# Minibinder substitutions against a nucleotidyltransferase domain-containing protein

The target is a nucleotidyltransferase domain-containing protein from Bacteroidota.

Target sequence: MRDLILDKKHIDALCQEHKVENLYLFGSVLSENYNDSSDIDILVKFSPMDLYDYFDNYLSLKDALSQYFGKEVDLVEVQALKNPILIQSINTNKYQIYGRKNPEILV

Starting binder: SEAEREDALLRRAKEVVKRRKEMDVAMALVYMAAIMKGSELFEERMEELIEFLREHGYPSVAREAEEILAEYRRRKAAQ

This is the structural model for those sequences.
Amino acid sequence: MRDLILDKKHIDALCQEHKVENLYLFGSVLSENYNDSSDIDILVKFSPMDLYDYFDNYLSLKDALSQYFGKEVDLVEVQALKNPILIQSINTNKYQIYGRKNPEILV
Amino acid sequence: SEAEREDALLRRAKEVVKRRKEMDVAMALVYMAAIMKGSELFEERMEELIEFLREHGYPSVAREAEEILAEYRRRKAAQ
Repeated sequence: MRDLILDKKHIDALCQEHKVENLYLFGSVLSENYNDSSDIDILVKFSPMDLYDYFDNYLSLKDALSQYFGKEVDLVEVQALKNPILIQSINTNKYQIYGRKNPEILV
Repeated sequence: SEAEREDALLRRAKEVVKRRKEMDVAMALVYMAAIMKGSELFEERMEELIEFLREHGYPSVAREAEEILAEYRRRKAAQ
């Protein structure tokens, strides 16, 4: 996280363009083990949209975030999380970068 | 039509398999499975995707797809 630039206006624009409800950093980017070769783990919750648009929207957002950060992004959508240990870890150690502060992300 | 949209989705998933990395491929599987579970062609399309994943070097993602299909079949048989 030490090298990440989090320009609120740019992040807000990307999220609005991609129907993002909430966006979070998680994983190694929040730790002291983070380095230049690390991917950035990002969790997204999308606002409702036509189900057939989700896939293209996900890929577009991932590419845009990778371009913005200049690093590879591992983008995880909330509905794809199934591992309860991972879910609890993310809920305990996540950093919100966009959206309303609502802790009910991972149900 | 719904069938045409589902065919387009399968084609998009195959494009991802050919051009992107395993994380994107795994997410494509998750989205396709979620969208198509209500389809009468779900099993046929999942079998097609599984074979394509194996052919293009994604055996771990193919196993995930097989597990999704097996669970679907178990639930269907229990109805």

All structures and outcomes described here are computed predictions, not measurements.

## Binder helices 1 and 2 around target F55

The first mutant is R12N+K21H+A28M. Binder R12 lies against target F55 and forms a salt bridge with D56, K21 grazes target E72, and A28 meets F55. Predicted binding is essentially unchanged, and the starting design remains the incumbent. N12 hydrogen-bonds to D56, perhaps offsetting the lost salt bridge, while M28 still reaches F55.

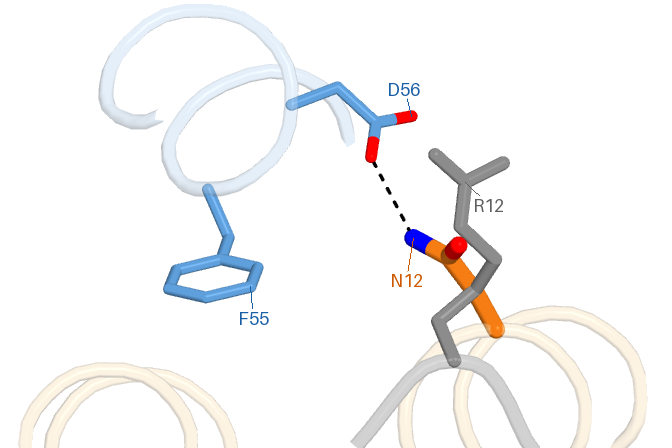
R12N beside target F55 and D56, with the old side chain gray, the new one orange and target residues blue. The close-ups each come from a single predicted structure, whose polar contacts are dashed; the text follows the consensus of the predictions, so the two can differ.

E6P+R12K+Y31V alters R12, E6 at the edge of target Y52, and Y31, which nestles among target Y54, F55, Y58 and E77. The modelled interface deteriorates. No reliable pose emerges; valine may underfill the aromatic patch, or proline may disrupt helix 1.

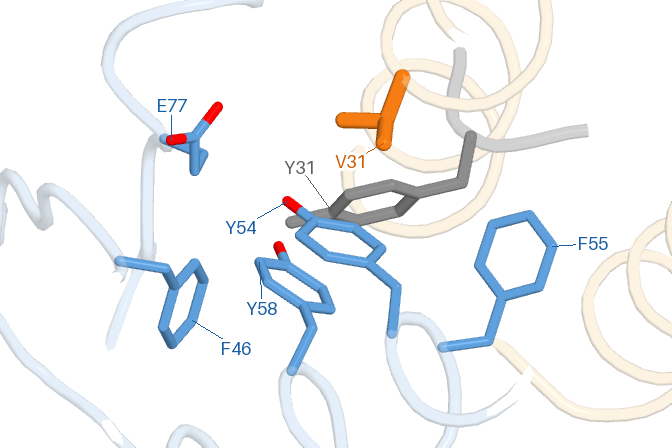
Y31V among target Y54, F55, Y58 and E77.

V16M+A28F enlarges two binder residues that both contact target F55. Predicted binding is weaker, and the binder's placement is uncertain. Crowding is plausible, since a rigid ring may not fit at position 28 where flexible methionine does.

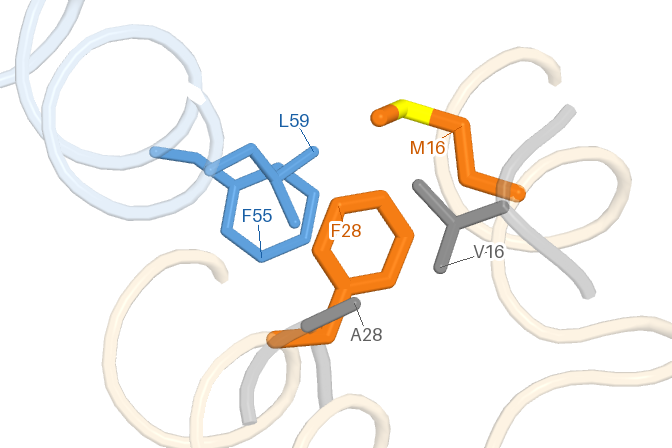
V16M+A28F near target F55 and L59.

In A13F+E22R, the original alanine only brushes target F55, and the loop glutamate has no lasting partner. The pair is expected to enhance affinity and becomes the incumbent. The contacts do not explain why: F13 remains marginal, R22 finds no steady partner, and binder V30 loses target A80.

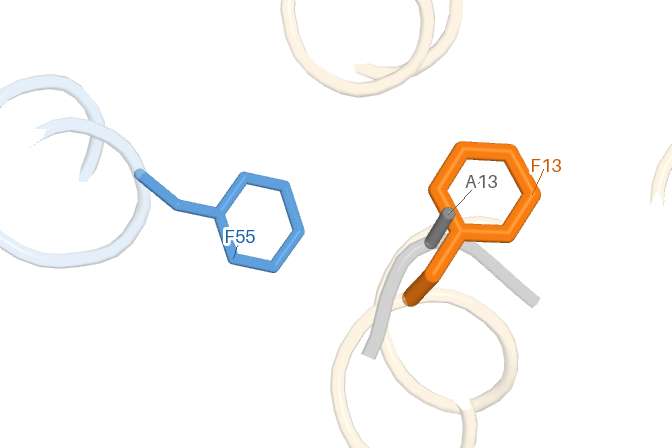
A13F next to target F55.

## Binder position 31 and the aromatic patch

V16T+Y31F adds a hydroxyl beside target F55 and removes the one through which binder Y31 now hydrogen-bonds to target E77. The modelled interface deteriorates. Without a dependable pose, neither substitution can be singled out.

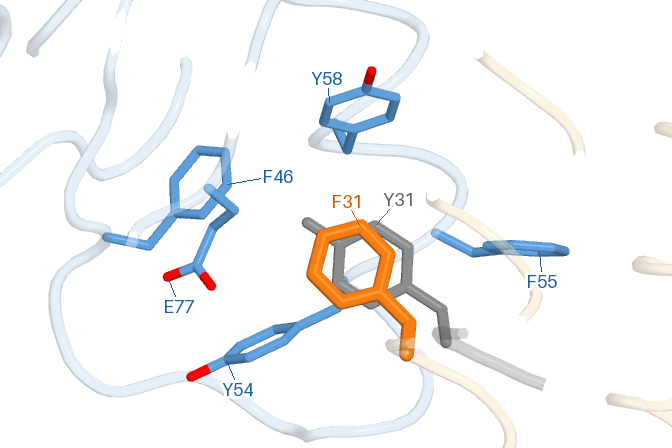
Y31F facing target Y54, F55, Y58 and E77.

Y31F+Y58F+Y72F removes the same hydroxyl, along with those of binder Y58 and Y72, which have no persistent target contacts. Predicted binding is stronger, and all three substitutions carry forward. F31 keeps the tyrosine's neighbours, so the hydrogen bond appears dispensable. Binder M27 gains target E77 and V30 regains A80, while V16 loses F55. Better seating of helix 2 may contribute.

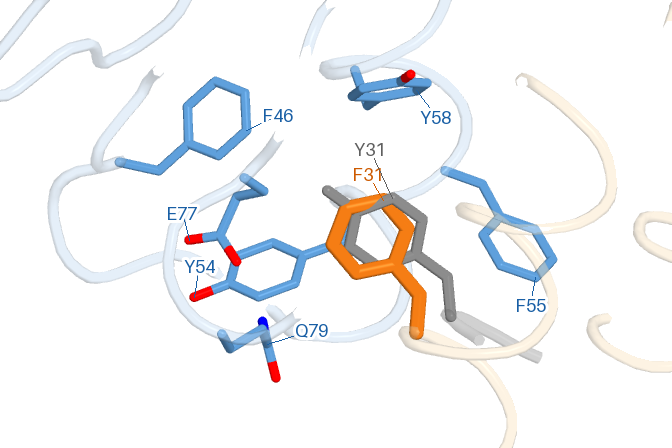
Y31F with target Y54, F55, Y58, E77 and Q79.

## Binder helix 1 and the loop beside target L51

F13A+R22E+I35A+F58Y reverses three substitutions and shortens binder I35, which rests on target L51. In the incumbent, F13 leans on target F55, whereas R22 and F58 lack steady partners. This combination is expected to reduce affinity. A35 still meets L51, but A13 only skims F55, which also loses binder M32 while regaining V16. Reduced hydrophobic burial is a likely cause.

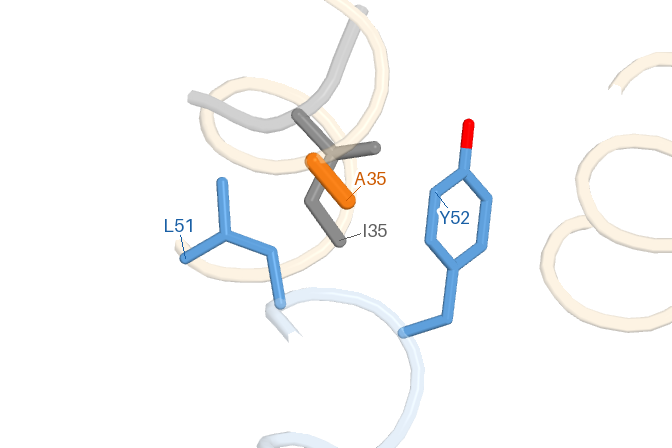
I35A beside target L51 and Y52.

V16T+L41F+P59E changes binder V16, now in faint contact with target L59, and two residues outside the interface. Predicted binding is weaker. T16 reaches target F55 as binder F13 and M32 leave it, possibly a poor exchange of large nonpolar contacts for a small one.

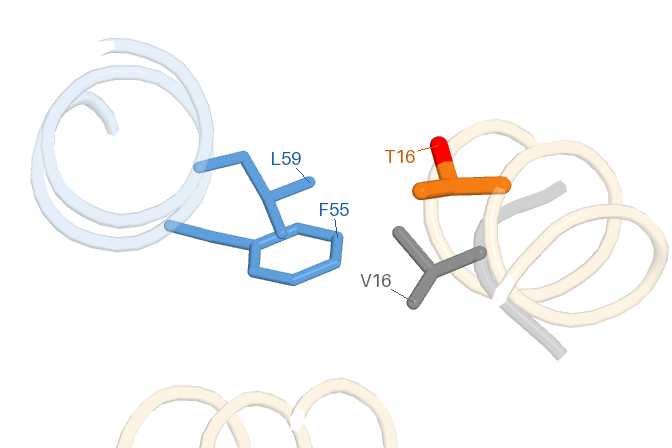
V16T near target F55 and L59.

V16T+I35P+I68V combines that threonine with changes to binder I35, on target L51, and the noncontacting I68. The modelled interface holds about level, so the incumbent stays. P35 spans target L51 and Y52, and T16 meets F55. These gains may balance the loss of binder V30 from A80 and M32 from F55.

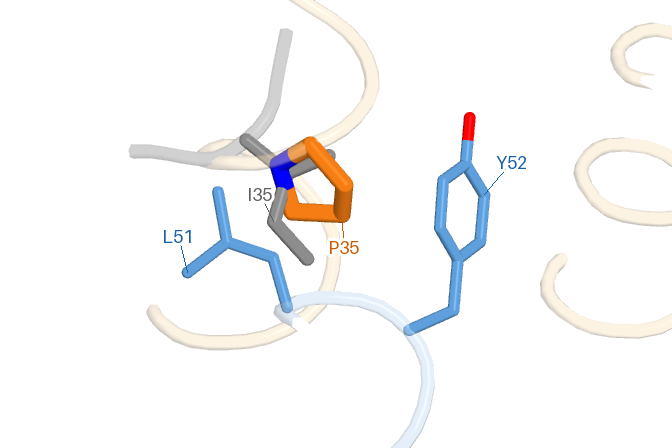
I35P alongside target L51 and Y52.

## Binder helix 2 and the surrounding salt bridges

R5K+R12M+F31E replaces the binder ring in the aromatic patch and two arginines: R5 contacts target D50 and Y52, and R12 contacts F55 and D56. Predicted binding is far weaker, with no trustworthy pose. A carboxylate probably suits neither the aromatic surface nor nearby target E77, and methionine cannot form the D56 salt bridge.

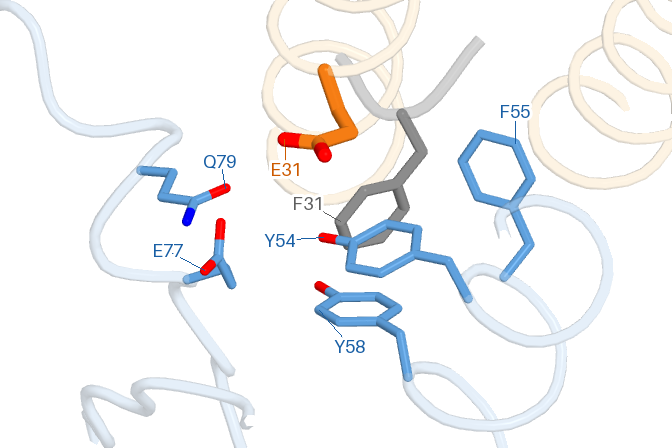
F31E among target Y54, F55, Y58 and E77.

M27E+A28I+F31A remodels helix 2, where M27 touches target Y58, E77 and A80, A28 touches F55, and F31 occupies the aromatic patch. The modelled interface deteriorates sharply, and the binder cannot be placed with confidence. Loss of the ring and added negative charge near E77 are both plausible causes.

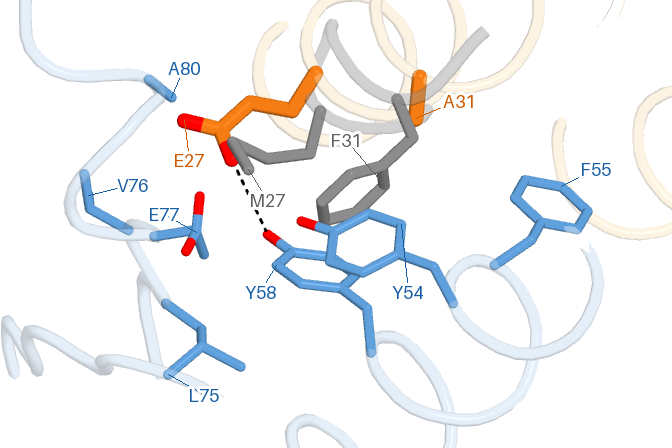
F31A+M27E with target Y54, F55, Y58, E77 and A80.

F13V+R20I+V30L+F31Y restores the tyrosine in the patch and alters binder F13 on target F55, R20 on L59 and D63, and V30 on Q79 and A80. It is expected to reduce affinity greatly, and no convincing complex forms. Because earlier incumbents accommodate Y31, the other changes, including removal of the D63 salt bridge, probably contribute.

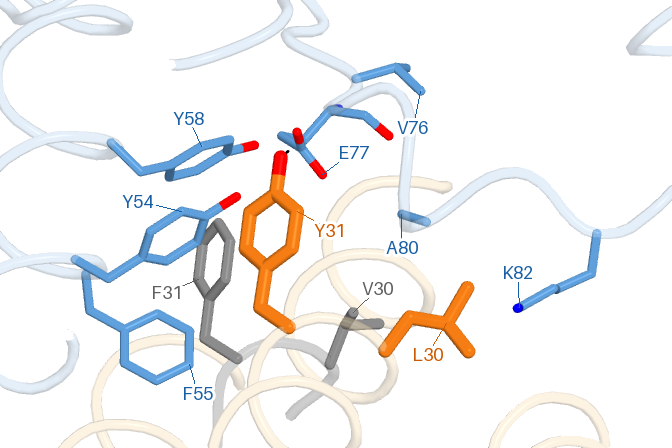
F31Y+V30L near target Y54, F55, Y58, E77 and A80.

D24Y+M27T+F31W changes M27 and F31 together with binder D24, which contacts target L59 and forms a salt bridge with K62. Predicted binding is much weaker. The pose is unresolved, so the costs of a lost charge pair and two bulkier side chains can only be inferred.

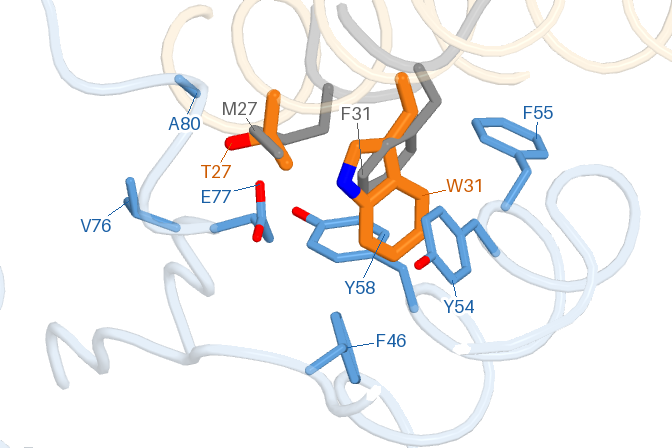
F31W+M27T facing target Y54, F55, Y58, E77 and A80.

## The target surface from Y52 to A80

V16T+I68V changes the binder valine that grazes target L59 and an isoleucine outside the interface. The modelled interface deteriorates. T16 again meets target F55 while binder F13 and M32 lose it. The same pair is neutral when accompanied by I35P, which points to a benefit from proline in this background.

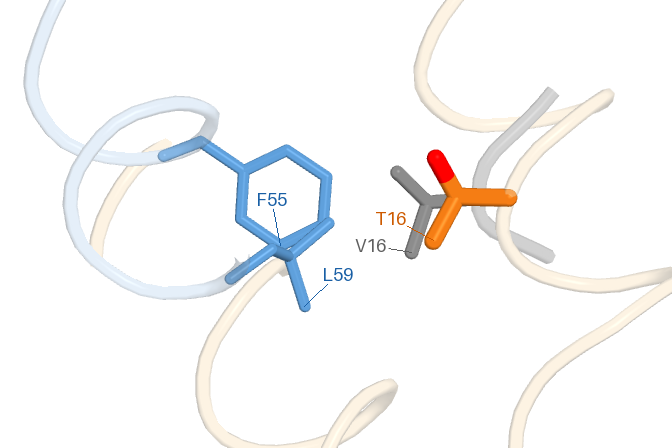
V16T beside target F55 and L59.

E6D+V16T+I35P+L41F alters binder V16 near target L59, I35 on L51, and the unengaged E6 and L41. Predicted binding is stronger, making this mutant the incumbent. D6 hydrogen-bonds to target Y52, and P35 touches both L51 and Y52. Since V16T and L41F also occur in a mutant predicted to bind more weakly, the added Y52 contacts are the likelier explanation.

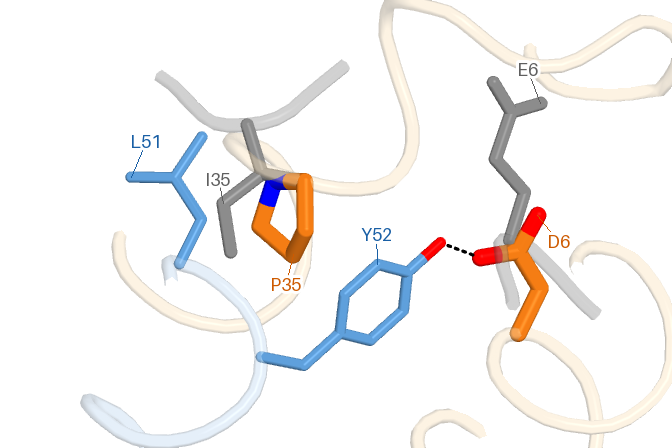
I35P+E6D around target L51 and Y52.

R20E+M27I+F31L reverses the charge that pairs with target D63 and replaces two helix 2 residues lying against target Y58 and E77. The set is expected to reduce affinity. The binder shifts: E20 has no stable partner, I27 skims target A80, and L31 touches only A80. Binder R22 gains a salt bridge to target D39, apparently too little to compensate for the vacated aromatic patch and lost charge pairs.

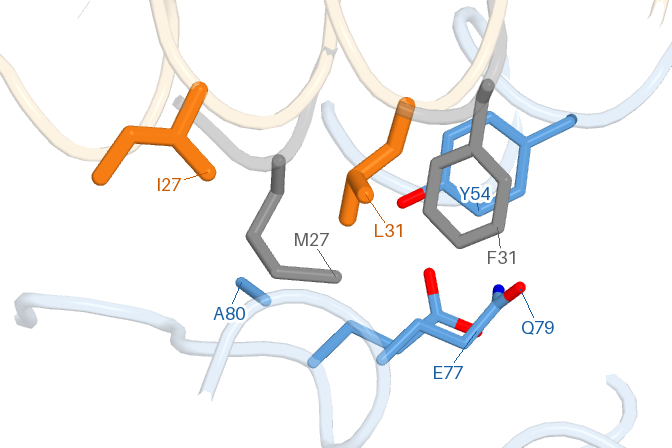
F31L+M27I near target Y54, E77, Q79 and A80, with the old binder superposed on the new pose.

D6Y+K37E+E44R replaces the binder aspartate hydrogen-bonded to target Y52 and reverses two charges that have no steady target partners. The modelled interface improves, and the mutant becomes the incumbent. Y6 lies against Y52 in a shifted pose. Binder T16 and V17 gain target F55 as L9 and R12 leave it, F13 gains D56, and R5 loses its salt bridge to D50. This reseating may underlie the gain, but no single substitution is isolated.

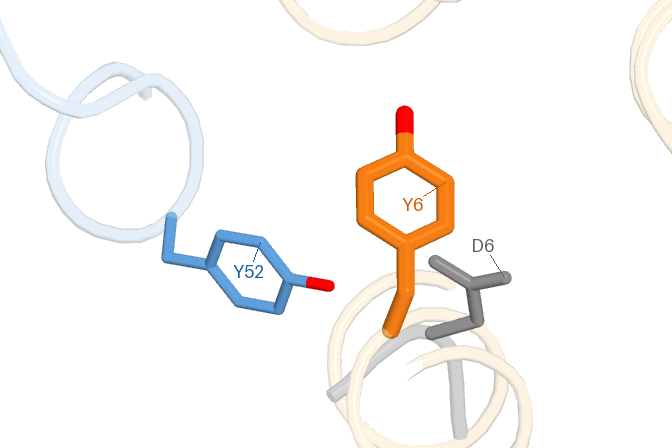
D6Y next to target Y52.

## Binder side chains flanking target F55

F13Y+L29F changes two binder residues on target F55, of which F13 also touches D56. Predicted binding is about the same, and the incumbent is retained. Both new rings contact F55, and Y13 adds a hydrogen bond to D56. Loss of binder V17 from F55 and F31 from target E77 may cancel that gain.

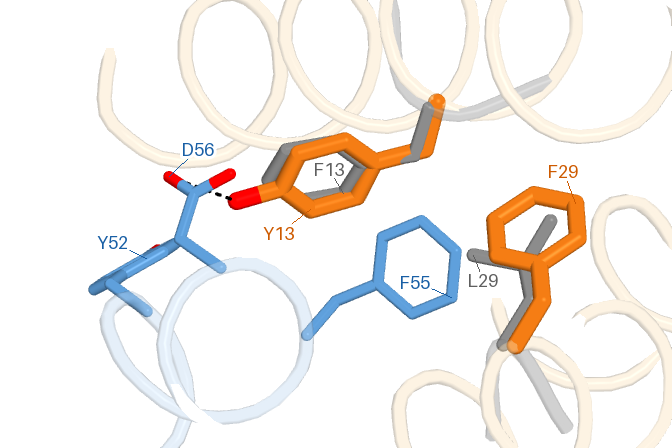
F13Y+L29F with target Y52, F55 and D56.

T16V+A28Y replaces binder T16, on target F55, and A28, tucked against target F55 and Y58. The modelled interface deteriorates severely, leaving no credible pose. Valine is tolerated in earlier incumbents, so crowding by Y28 seems more likely responsible, consistent with the mutant containing A28F.

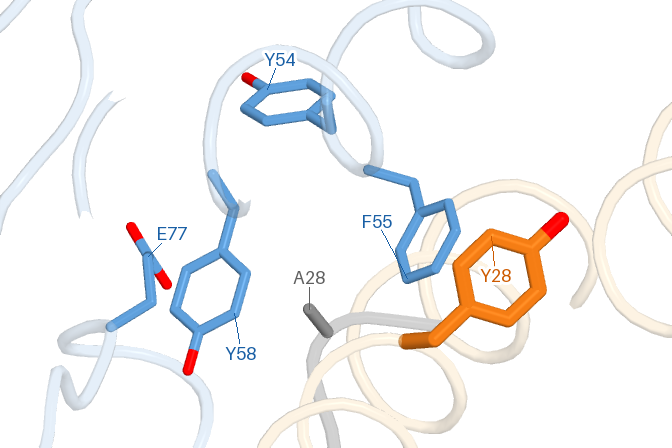
A28Y among target Y54, F55, Y58 and E77.

## The interface as a whole

The best design is: SEAERYDALLRRFKETVKRRKRMDVAMALVFMAAPMEGSEFFERRMEELIEFLREHGFPSVAREAEEILAEFRRRKAAQ

Relative to the start, it carries E6Y+A13F+V16T+E22R+Y31F+I35P+K37E+L41F+E44R+Y58F+Y72F. Its predicted binding is far stronger, and its interface is modelled with confidence.

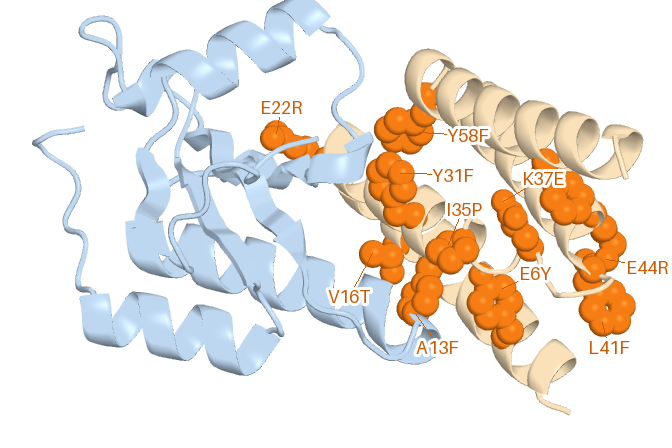
The final complex, with the target pale blue, the binder pale orange and side chains that differ from the start as orange spheres.

The predictions favor a largely nonpolar enclosure for target F55, supplied by binder F13, T16, V17, V25, A28 and L29. Position 28 is best kept small, although methionine is tolerated in the starting background. Position 31 favors phenylalanine, or tyrosine in earlier designs; in the final pose, F31 meets target Y54, E77, Q79 and A80. Binder Y6 and its helix 1 neighbours cover target Y52, while the nonpolar P35 and M36 cover L51.

Complementary charges surround this core. Binder R12 pairs with target D56, R20 with D63, D24 with K62, E64 with K82, and R22 with D39, E72 and D74.

The predictions disfavor mutants with a ring at position 28, a nonaromatic residue or tryptophan at 31, or replacements of R20 or D24. These preferences come from combined substitutions, so they are firmer for the pattern as a whole than for any single position.